Target, a DUF4325 domain-containing protein from Archaea: MITCQSETILSLRAQVSSNLALRYSADDLFDYINNLNESRIVLDFSGIESITRSFAHQYILNKSKSNKQIVECDVPINIKPMFELVERQHSNQRREAIIAI

Starting binder, a 79-residue minibinder: SKKREFLIKVVNIIVKHAGDPKAVDDVLDVIEMMGGREAFLQLSALFRYKISIASGKNAKKIRRFLRKLTKKYYRLYGQ

This is the structural model for those sequences.
Amino acid sequence: MITCQSETILSLRAQVSSNLALRYSADDLFDYINNLNESRIVLDFSGIESITRSFAHQYILNKSKSNKQIVECDVPINIKPMFELVERQHSNQRREAIIAI
Amino acid sequence: SKKREFLIKVVNIIVKHAGDPKAVDDVLDVIEMMGGREAFLQLSALFRYKISIASGKNAKKIRRFLRKLTKKYYRLYGQ
Repeated sequence: MITCQSETILSLRAQVSSNLALRYSADDLFDYINNLNESRIVLDFSGIESITRSFAHQYILNKSKSNKQIVECDVPINIKPMFELVERQHSNQRREAIIAI
Repeated sequence: SKKREFLIKVVNIIVKHAGDPKAVDDVLDVIEMMGGREAFLQLSALFRYKISIASGKNAKKIRRFLRKLTKKYYRLYGQ
């Protein structure tokens, strides 16, 4: 069996919205991702216009729990700072992990 | 408009989670992202529409949610 089909590419705009807003949408995204057969998932951020702290926090939490290798590509410059902030907060939050925000 | 269509989608998702305390914070983040007071007024109108067409139990849940959202919005941005 050839394993070269172990990767898939998902458009985040198509899977969720151009505006990444709700924790529930991050949950739905990872429910879909975690049921895929592929072990490596490339999330294409092309066309994403905005992100909330709520979505970013839930996304990072769900990514940390996922068994999939998640690769983000084409992340727009205007949303990168939110991701960097939330990733920093996640690494610091061992004592506050996943608490409702 | 695209903004209104997005806010309608937000409301459609949130009404399914009206009993979840986290949902208020999600909507407050949308309000901040989408322009503050104008977005709050548009969302409030959309939630009131959802109340008007909902069953009695669901209408009560959405009304309670909207009351909590409104209280927290004015605590954060009023005065």

The site on the target comprised loop residues Ser17, Asn19, Ala21, Leu22, Ser50 and Thr52, and helical residues Arg23, Tyr24, Arg53 and Ser54. The binder met it with its first two helices and the loop between them. All structures were modeled, so every binding effect described here is a prediction rather than a measurement.

## Design 1: Phe6 to Ser

The binder's Phe6, in helix 1, packed against target Asn19 and Ala21 and was changed to Ser. The variant's predicted grip on the target loosened. Ser6 hydrogen-bonded to Asn19, and binder Val30 picked up a contact with Ala21, but these apparently did not replace the broad surface of the ring. The starting binder remained the working design.

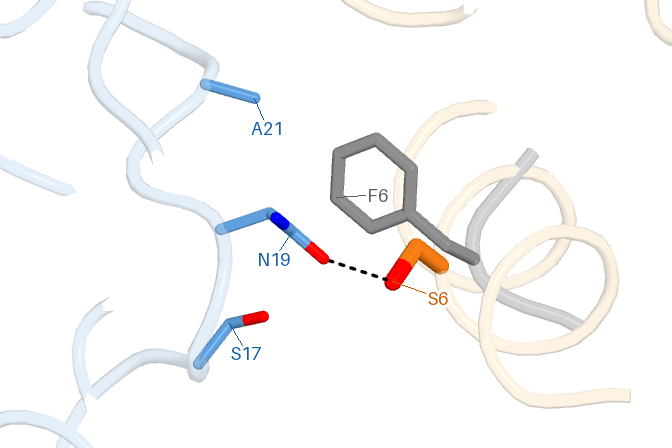
Phe6 to Ser beside target Ser17, Asn19 and Ala21, with the old side chain gray, the new one orange and target residues blue. In every panel, a dashed line is a polar contact in that particular model; the text counts only contacts that most of the models share.

## Design 2: Asp29 to Gly

Asp29, in binder helix 2, lay against target Thr52 and hydrogen-bonded to the backbone and side chain of Ser54. Changing it to Gly made predicted binding weaker. Gly29 kept no steady contact, although binder Asp20 and Ala23 gained interactions with target Tyr24. The lost hydrogen bonds were the likely cost, and glycine may also have destabilized the helix.

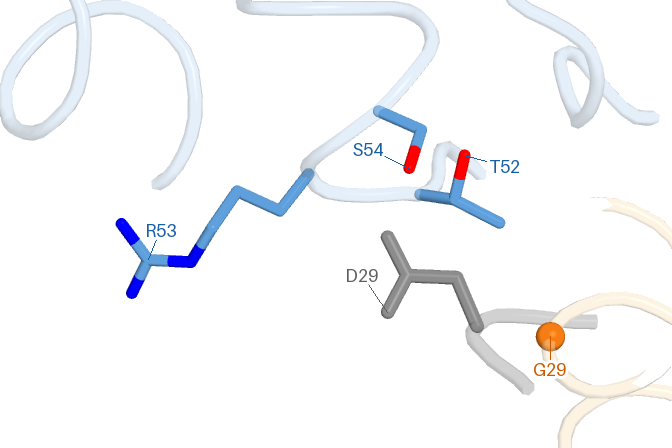
Asp29 to Gly, shown with target Thr52, Arg53 and Ser54.

## Design 3: His17 to Val

His17, in binder helix 1, rested against target Tyr24 and was replaced with Val. For predicted binding, the change was strongly detrimental. Val17 still touched Tyr24, but binder Ala23 no longer did. A short, branched side chain probably supported the tyrosine less well than the flat imidazole ring had.

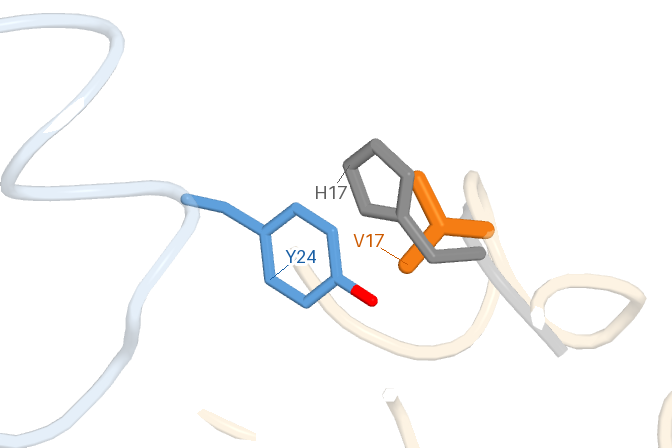
His17 to Val, shown with target Tyr24.

## Design 4: Asp25 to Thr

Asp25, in binder helix 2, only grazed target Ser54. Changing it to Thr improved predicted binding, and this variant became the working design.

Thr25 made only marginal contact with target Arg23 and Ser54, while the backbone of binder Ala23 gained a hydrogen bond to target Tyr24. The benefit may have been indirect, through a small adjustment in how the helix sat. The same bond had appeared in design 2, so it did not guarantee a gain.

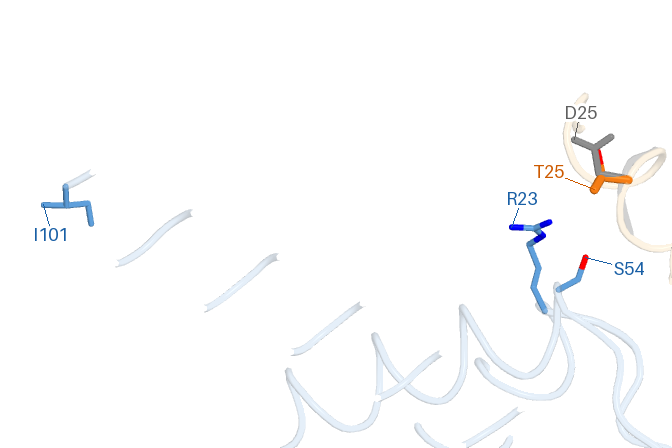
Asp25 to Thr, shown with target Arg23, Ser54 and Ile101.

## Design 5: Ile14 to Arg and Asp26 to Glu

Binder Ile14, in helix 1, was changed to Arg, and Asp26, in helix 2, to Glu. Ile14 had packed against target Leu22 and Tyr24. Asp26 had contacted target Leu22 and Arg23, forming a salt bridge with Arg23 and hydrogen bonds to its backbone and to Ser54.

Once both changes were made, the binder was predicted to hold the target far more loosely than the working design did. No reliable bound arrangement emerged. Either a charge in a hydrophobic patch or a longer acid in a closely fitted polar network could have been responsible.

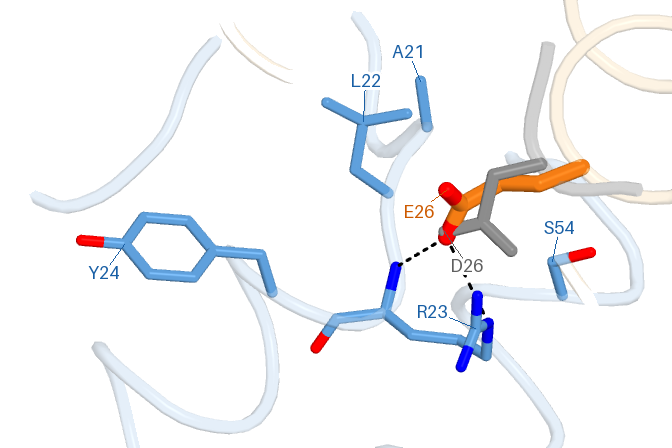
Asp26 to Glu, shown with target Ala21, Leu22, Arg23, Tyr24 and Ser54.

## Design 6: His17 to Ser

The binder's His17, which flanked target Tyr24, was changed to Ser. Following this change, the target was predicted to be bound much worse, and the binder could not be placed with confidence. Together with the Val result, this suggested that the position needed the size or shape of a ring, which neither a small polar nor a small hydrophobic residue supplied.

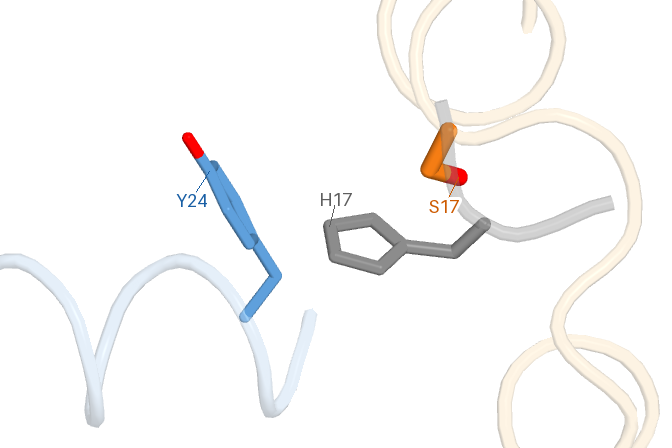
His17 to Ser, shown with target Tyr24.

## Design 7: Asp26 to Phe

Binder Asp26, the salt-bridge partner of target Arg23 and a hydrogen-bond partner of Ser54, was replaced with Phe. The predicted grip loosened sharply, and the model gave no dependable complex. Phenylalanine can form neither kind of bond through its side chain, and its bulk may also have crowded the site.

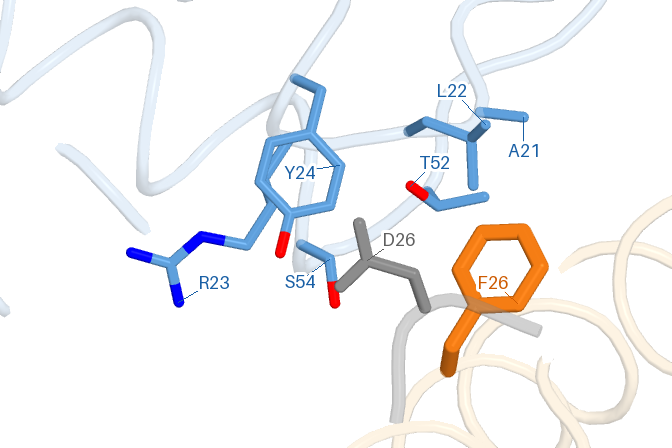
Asp26 to Phe, shown with target residues including Leu22, Arg23, Tyr24 and Ser54.

## Design 8: Ile13 to Tyr and Ala23 to Arg

Binder Ile13, which packed against target Leu22 and Tyr24 from helix 1, was changed to Tyr. Binder Ala23, which touched Tyr24 from helix 2 and hydrogen-bonded to it through the backbone, was changed to Arg. The pair made predicted binding much weaker, leaving the binder's position uncertain. Both replacements added bulk around Tyr24, so crowding was plausible, but their effects could not be separated.

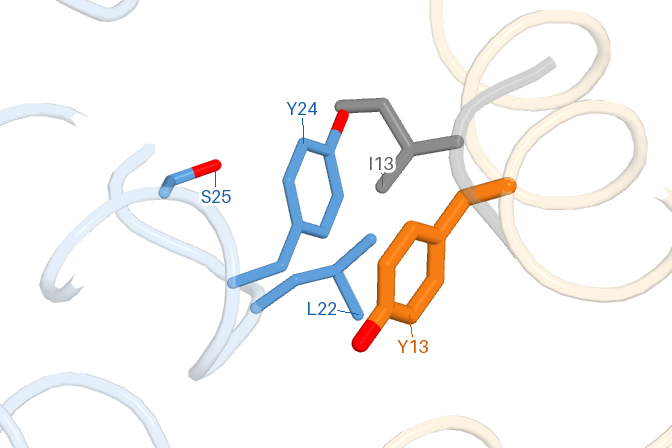
Ile13 to Tyr, shown with target Leu22, Tyr24 and Ser25.

## Design 9: Ile13 to Thr and Asp29 to Glu

Binder Ile13, against target Leu22 and Tyr24, was changed to Thr, and Asp29 to Glu. In the working design, Asp29 had a salt bridge with target Arg53 as well as its contacts with Thr52 and Ser54. As far as predicted binding went, the combination was beneficial, and it became the working design, with Thr25 retained.

Thr13, branched like isoleucine but smaller, still packed against Leu22 and Tyr24. Glu29 kept the Thr52 contact and the Ser54 hydrogen bonds but lacked the salt bridge. These contacts did not explain the gain, and neither change could be credited alone.

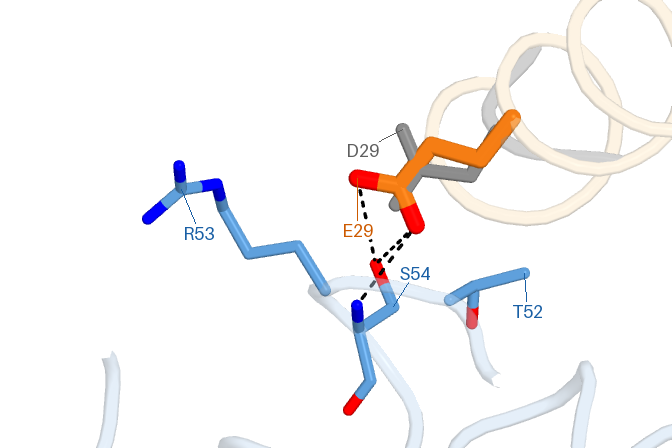
Asp29 to Glu, shown with target Thr52, Arg53 and Ser54.

## Design 10: Lys22 to Trp

Binder Lys22, in helix 2, lay against target Arg23, bringing two positive charges close together. Changing it to Trp impaired predicted binding. Trp22 still packed against Arg23 and the like-charge pairing was gone, so the contacts offered no clear explanation. The rigid indole may have suited this position less well than a flexible chain.

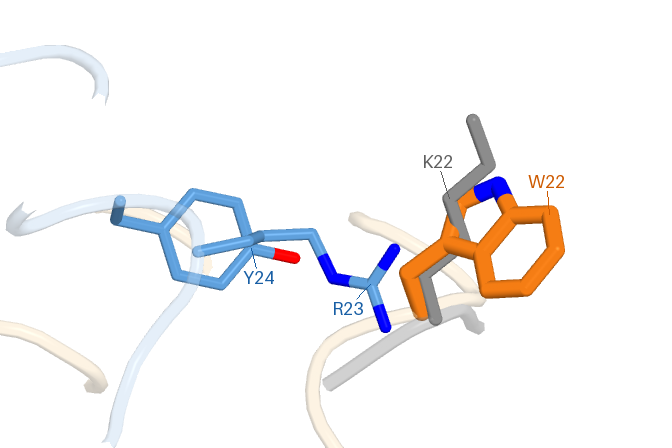
Lys22 to Trp, shown with target Arg23 and Tyr24.

## Design 11: Glu29 to Gln

Binder Glu29, which touched target Thr52 and hydrogen-bonded to Ser54, was changed to Gln. With this change, the binder was expected to grip about as tightly as the working design, which kept Glu29. Gln29 preserved those interactions and added a hydrogen bond to the backbone of target Arg53. Hydrogen bonding therefore seemed to matter more here than negative charge.

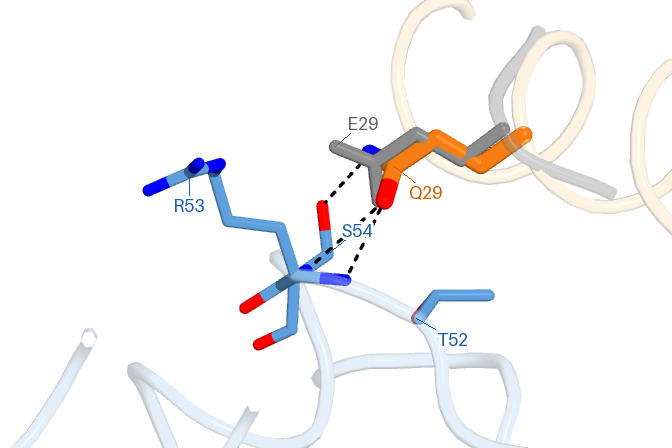
Glu29 to Gln, shown with target Thr52, Arg53 and Ser54.

## Design 12: Ile14 to Tyr and Glu29 to Met

Binder Ile14, against target Leu22 and Tyr24, was changed to Tyr, and Glu29, against target Thr52 and Ser54, to Met. Following these changes, the target was predicted to be bound far worse, with no trustworthy placement of the binder. Tyrosine may have been too large for the hydrophobic patch, and methionine is poorly suited to hydrogen bonding with Ser54. Either or both could have caused the loss.

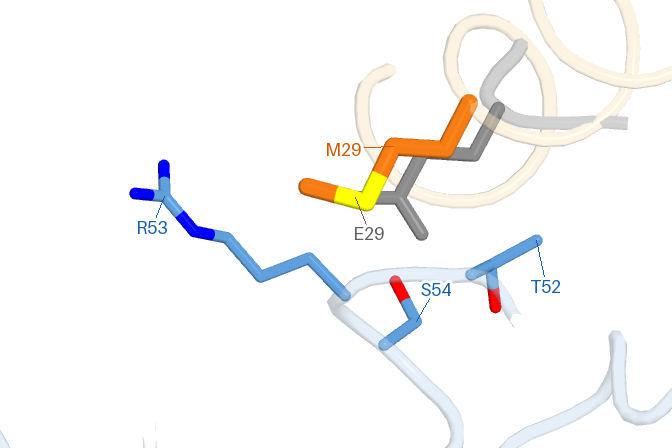
Glu29 to Met, shown with target Thr52, Arg53 and Ser54.

## Design 13: Glu29 to Lys

Binder Glu29, hydrogen-bonded to the backbone and side chain of target Ser54, was replaced with Lys. The variant's computed grip loosened greatly, and no convincing complex was obtained. Unlike Glu, Gln or Asp, lysine has no side-chain oxygen to accept a hydrogen bond, and its positive charge may have been repelled by target Arg53.

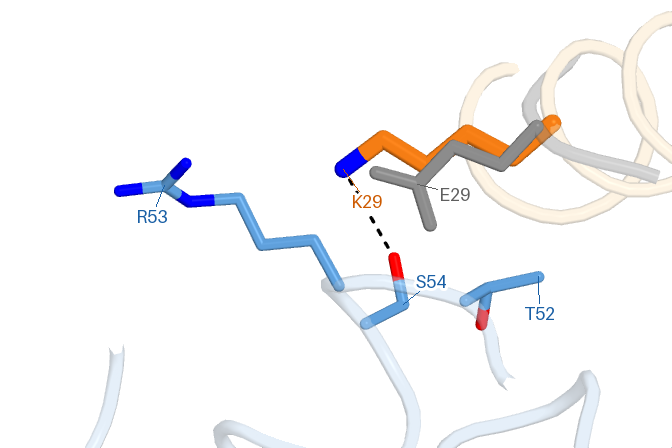
Glu29 to Lys, shown with target Thr52, Arg53 and Ser54.

## Design 14: Phe6 to Gln and Glu29 to Asp

Binder Phe6, against target Asn19 and Ala21, was changed to Gln, while Glu29, against target Thr52 and Ser54, was returned to Asp. Together they made predicted binding much weaker. Gln6 touched Asn19 but not Ala21, Asp29 kept the same contacts as Glu, and binder Lys22 no longer held its charge close to target Arg23. Losing the ring probably contributed, as in design 1, but the shorter acid may also have mattered.

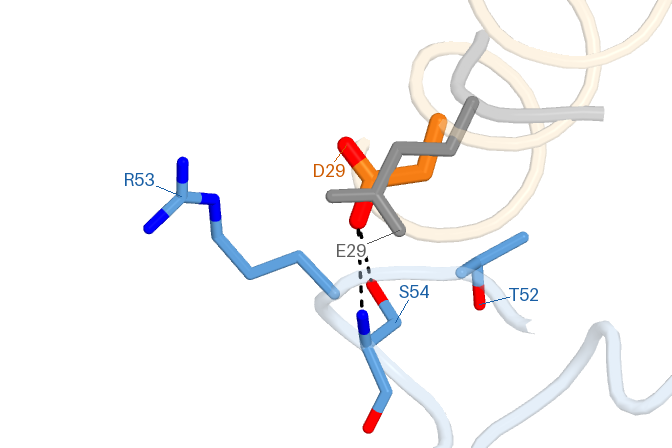
Glu29 to Asp, shown with target Thr52, Arg53 and Ser54.

## Design 15: Arg4 to Phe and Glu29 to Asp

Binder Arg4, in helix 1, had no lasting contact with the target and was changed to Phe. Glu29, the partner of target Thr52 and Ser54, was again shortened to Asp. In terms of predicted binding, this pair was highly detrimental.

Phe4 also stayed clear of the target, and Asp29 retained its predecessor's contacts, so the interface did not account for the loss. The result hinted that the longer side chain at position 29 suited this binder better, although Phe4 could instead have disturbed the binder itself.

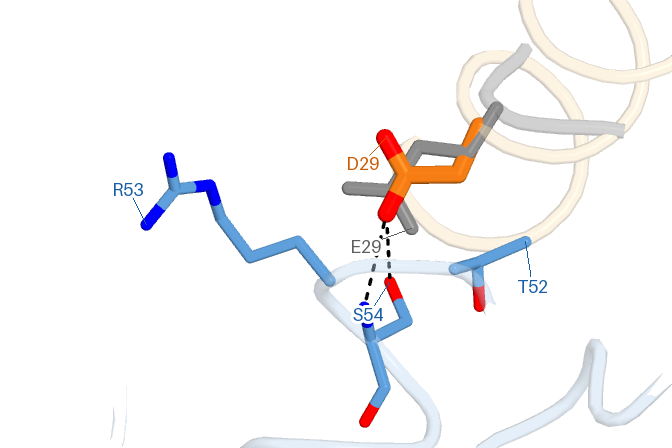
Glu29 to Asp, shown alongside target Thr52, Arg53 and Ser54.

## Design 16: Ile14 to Val

Binder Ile14, which packed against both Leu22 and Tyr24 of the target, was shortened to Val. This severely impaired predicted binding. Val14 only brushed Leu22 and no longer reached Tyr24. Because the side chain stayed hydrophobic and lost just one carbon, the position appeared to depend on a close fit.

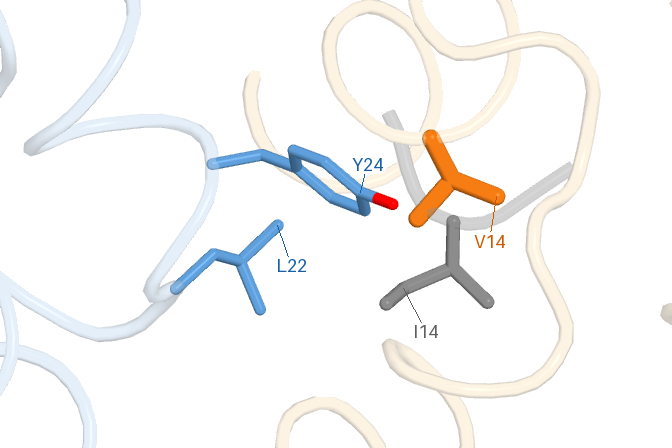
Ile14 to Val, shown with target Leu22 and Tyr24.

## Design 17: Asp20 to Tyr

Asp20, in the binder loop between helices 1 and 2, touched and hydrogen-bonded to target Tyr24. Once it was changed to Tyr, the binder was predicted to grip far more loosely than the working design, and its placement became unreliable. The large ring probably disrupted the hydrogen bond and may have distorted the loop.

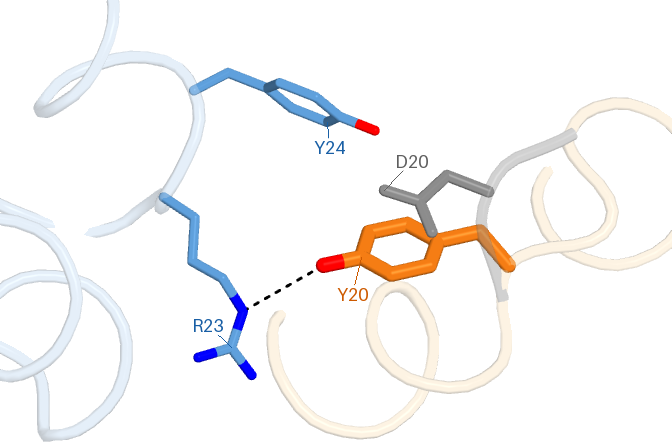
Asp20 to Tyr, shown with target Arg23 and Tyr24.

## Overall result

The best binder was design 9, which carried Ile13 to Thr, Asp25 to Thr and Asp29 to Glu. It was predicted to bind far better than the starting binder, and its interface was modeled with confidence.

Final sequence: SKKREFLIKVVNTIVKHAGDPKAVTDVLEVIEMMGGREAFLQLSALFRYKISIASGKNAKKIRRFLRKLTKKYYRLYGQ

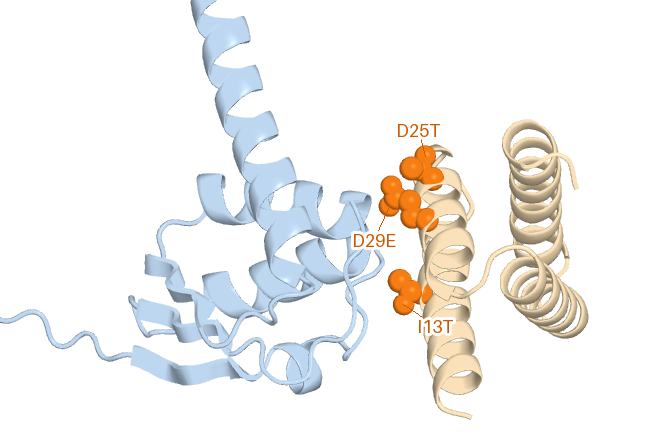
The final complex, with the target pale blue, the binder pale orange and side chains that differ from the start as orange spheres.

The predictions favored a close fit around target Leu22 and Tyr24. Binder Val10, Thr13 and Ile14 covered Leu22, while Thr13, Ile14, His17, Asp20 and Ala23 surrounded Tyr24. The preferred side chains were a full-length isoleucine at position 14, the histidine ring at 17 and a small hydrogen-bonding acid at 20. At the edges, Phe6 supplied a broad surface for target Asn19 and Ala21, and Met33, which was never varied, covered target Ser50 and Thr52.

On the polar side, the predictions favored Asp26 against target Arg23 and Ser54, and a hydrogen-bond acceptor at binder position 29, where Glu and Gln served about equally. Thr was preferred to Asp at binder position 25, and Lys to Trp at 22. The predictions argued against shrinking binder residues 6, 14 or 17, placing aromatic rings at 20 or 26, and putting Gly or Lys at 29. Added bulk at 13, 14 or 23 also looked unfavorable, although it was tested only in paired changes.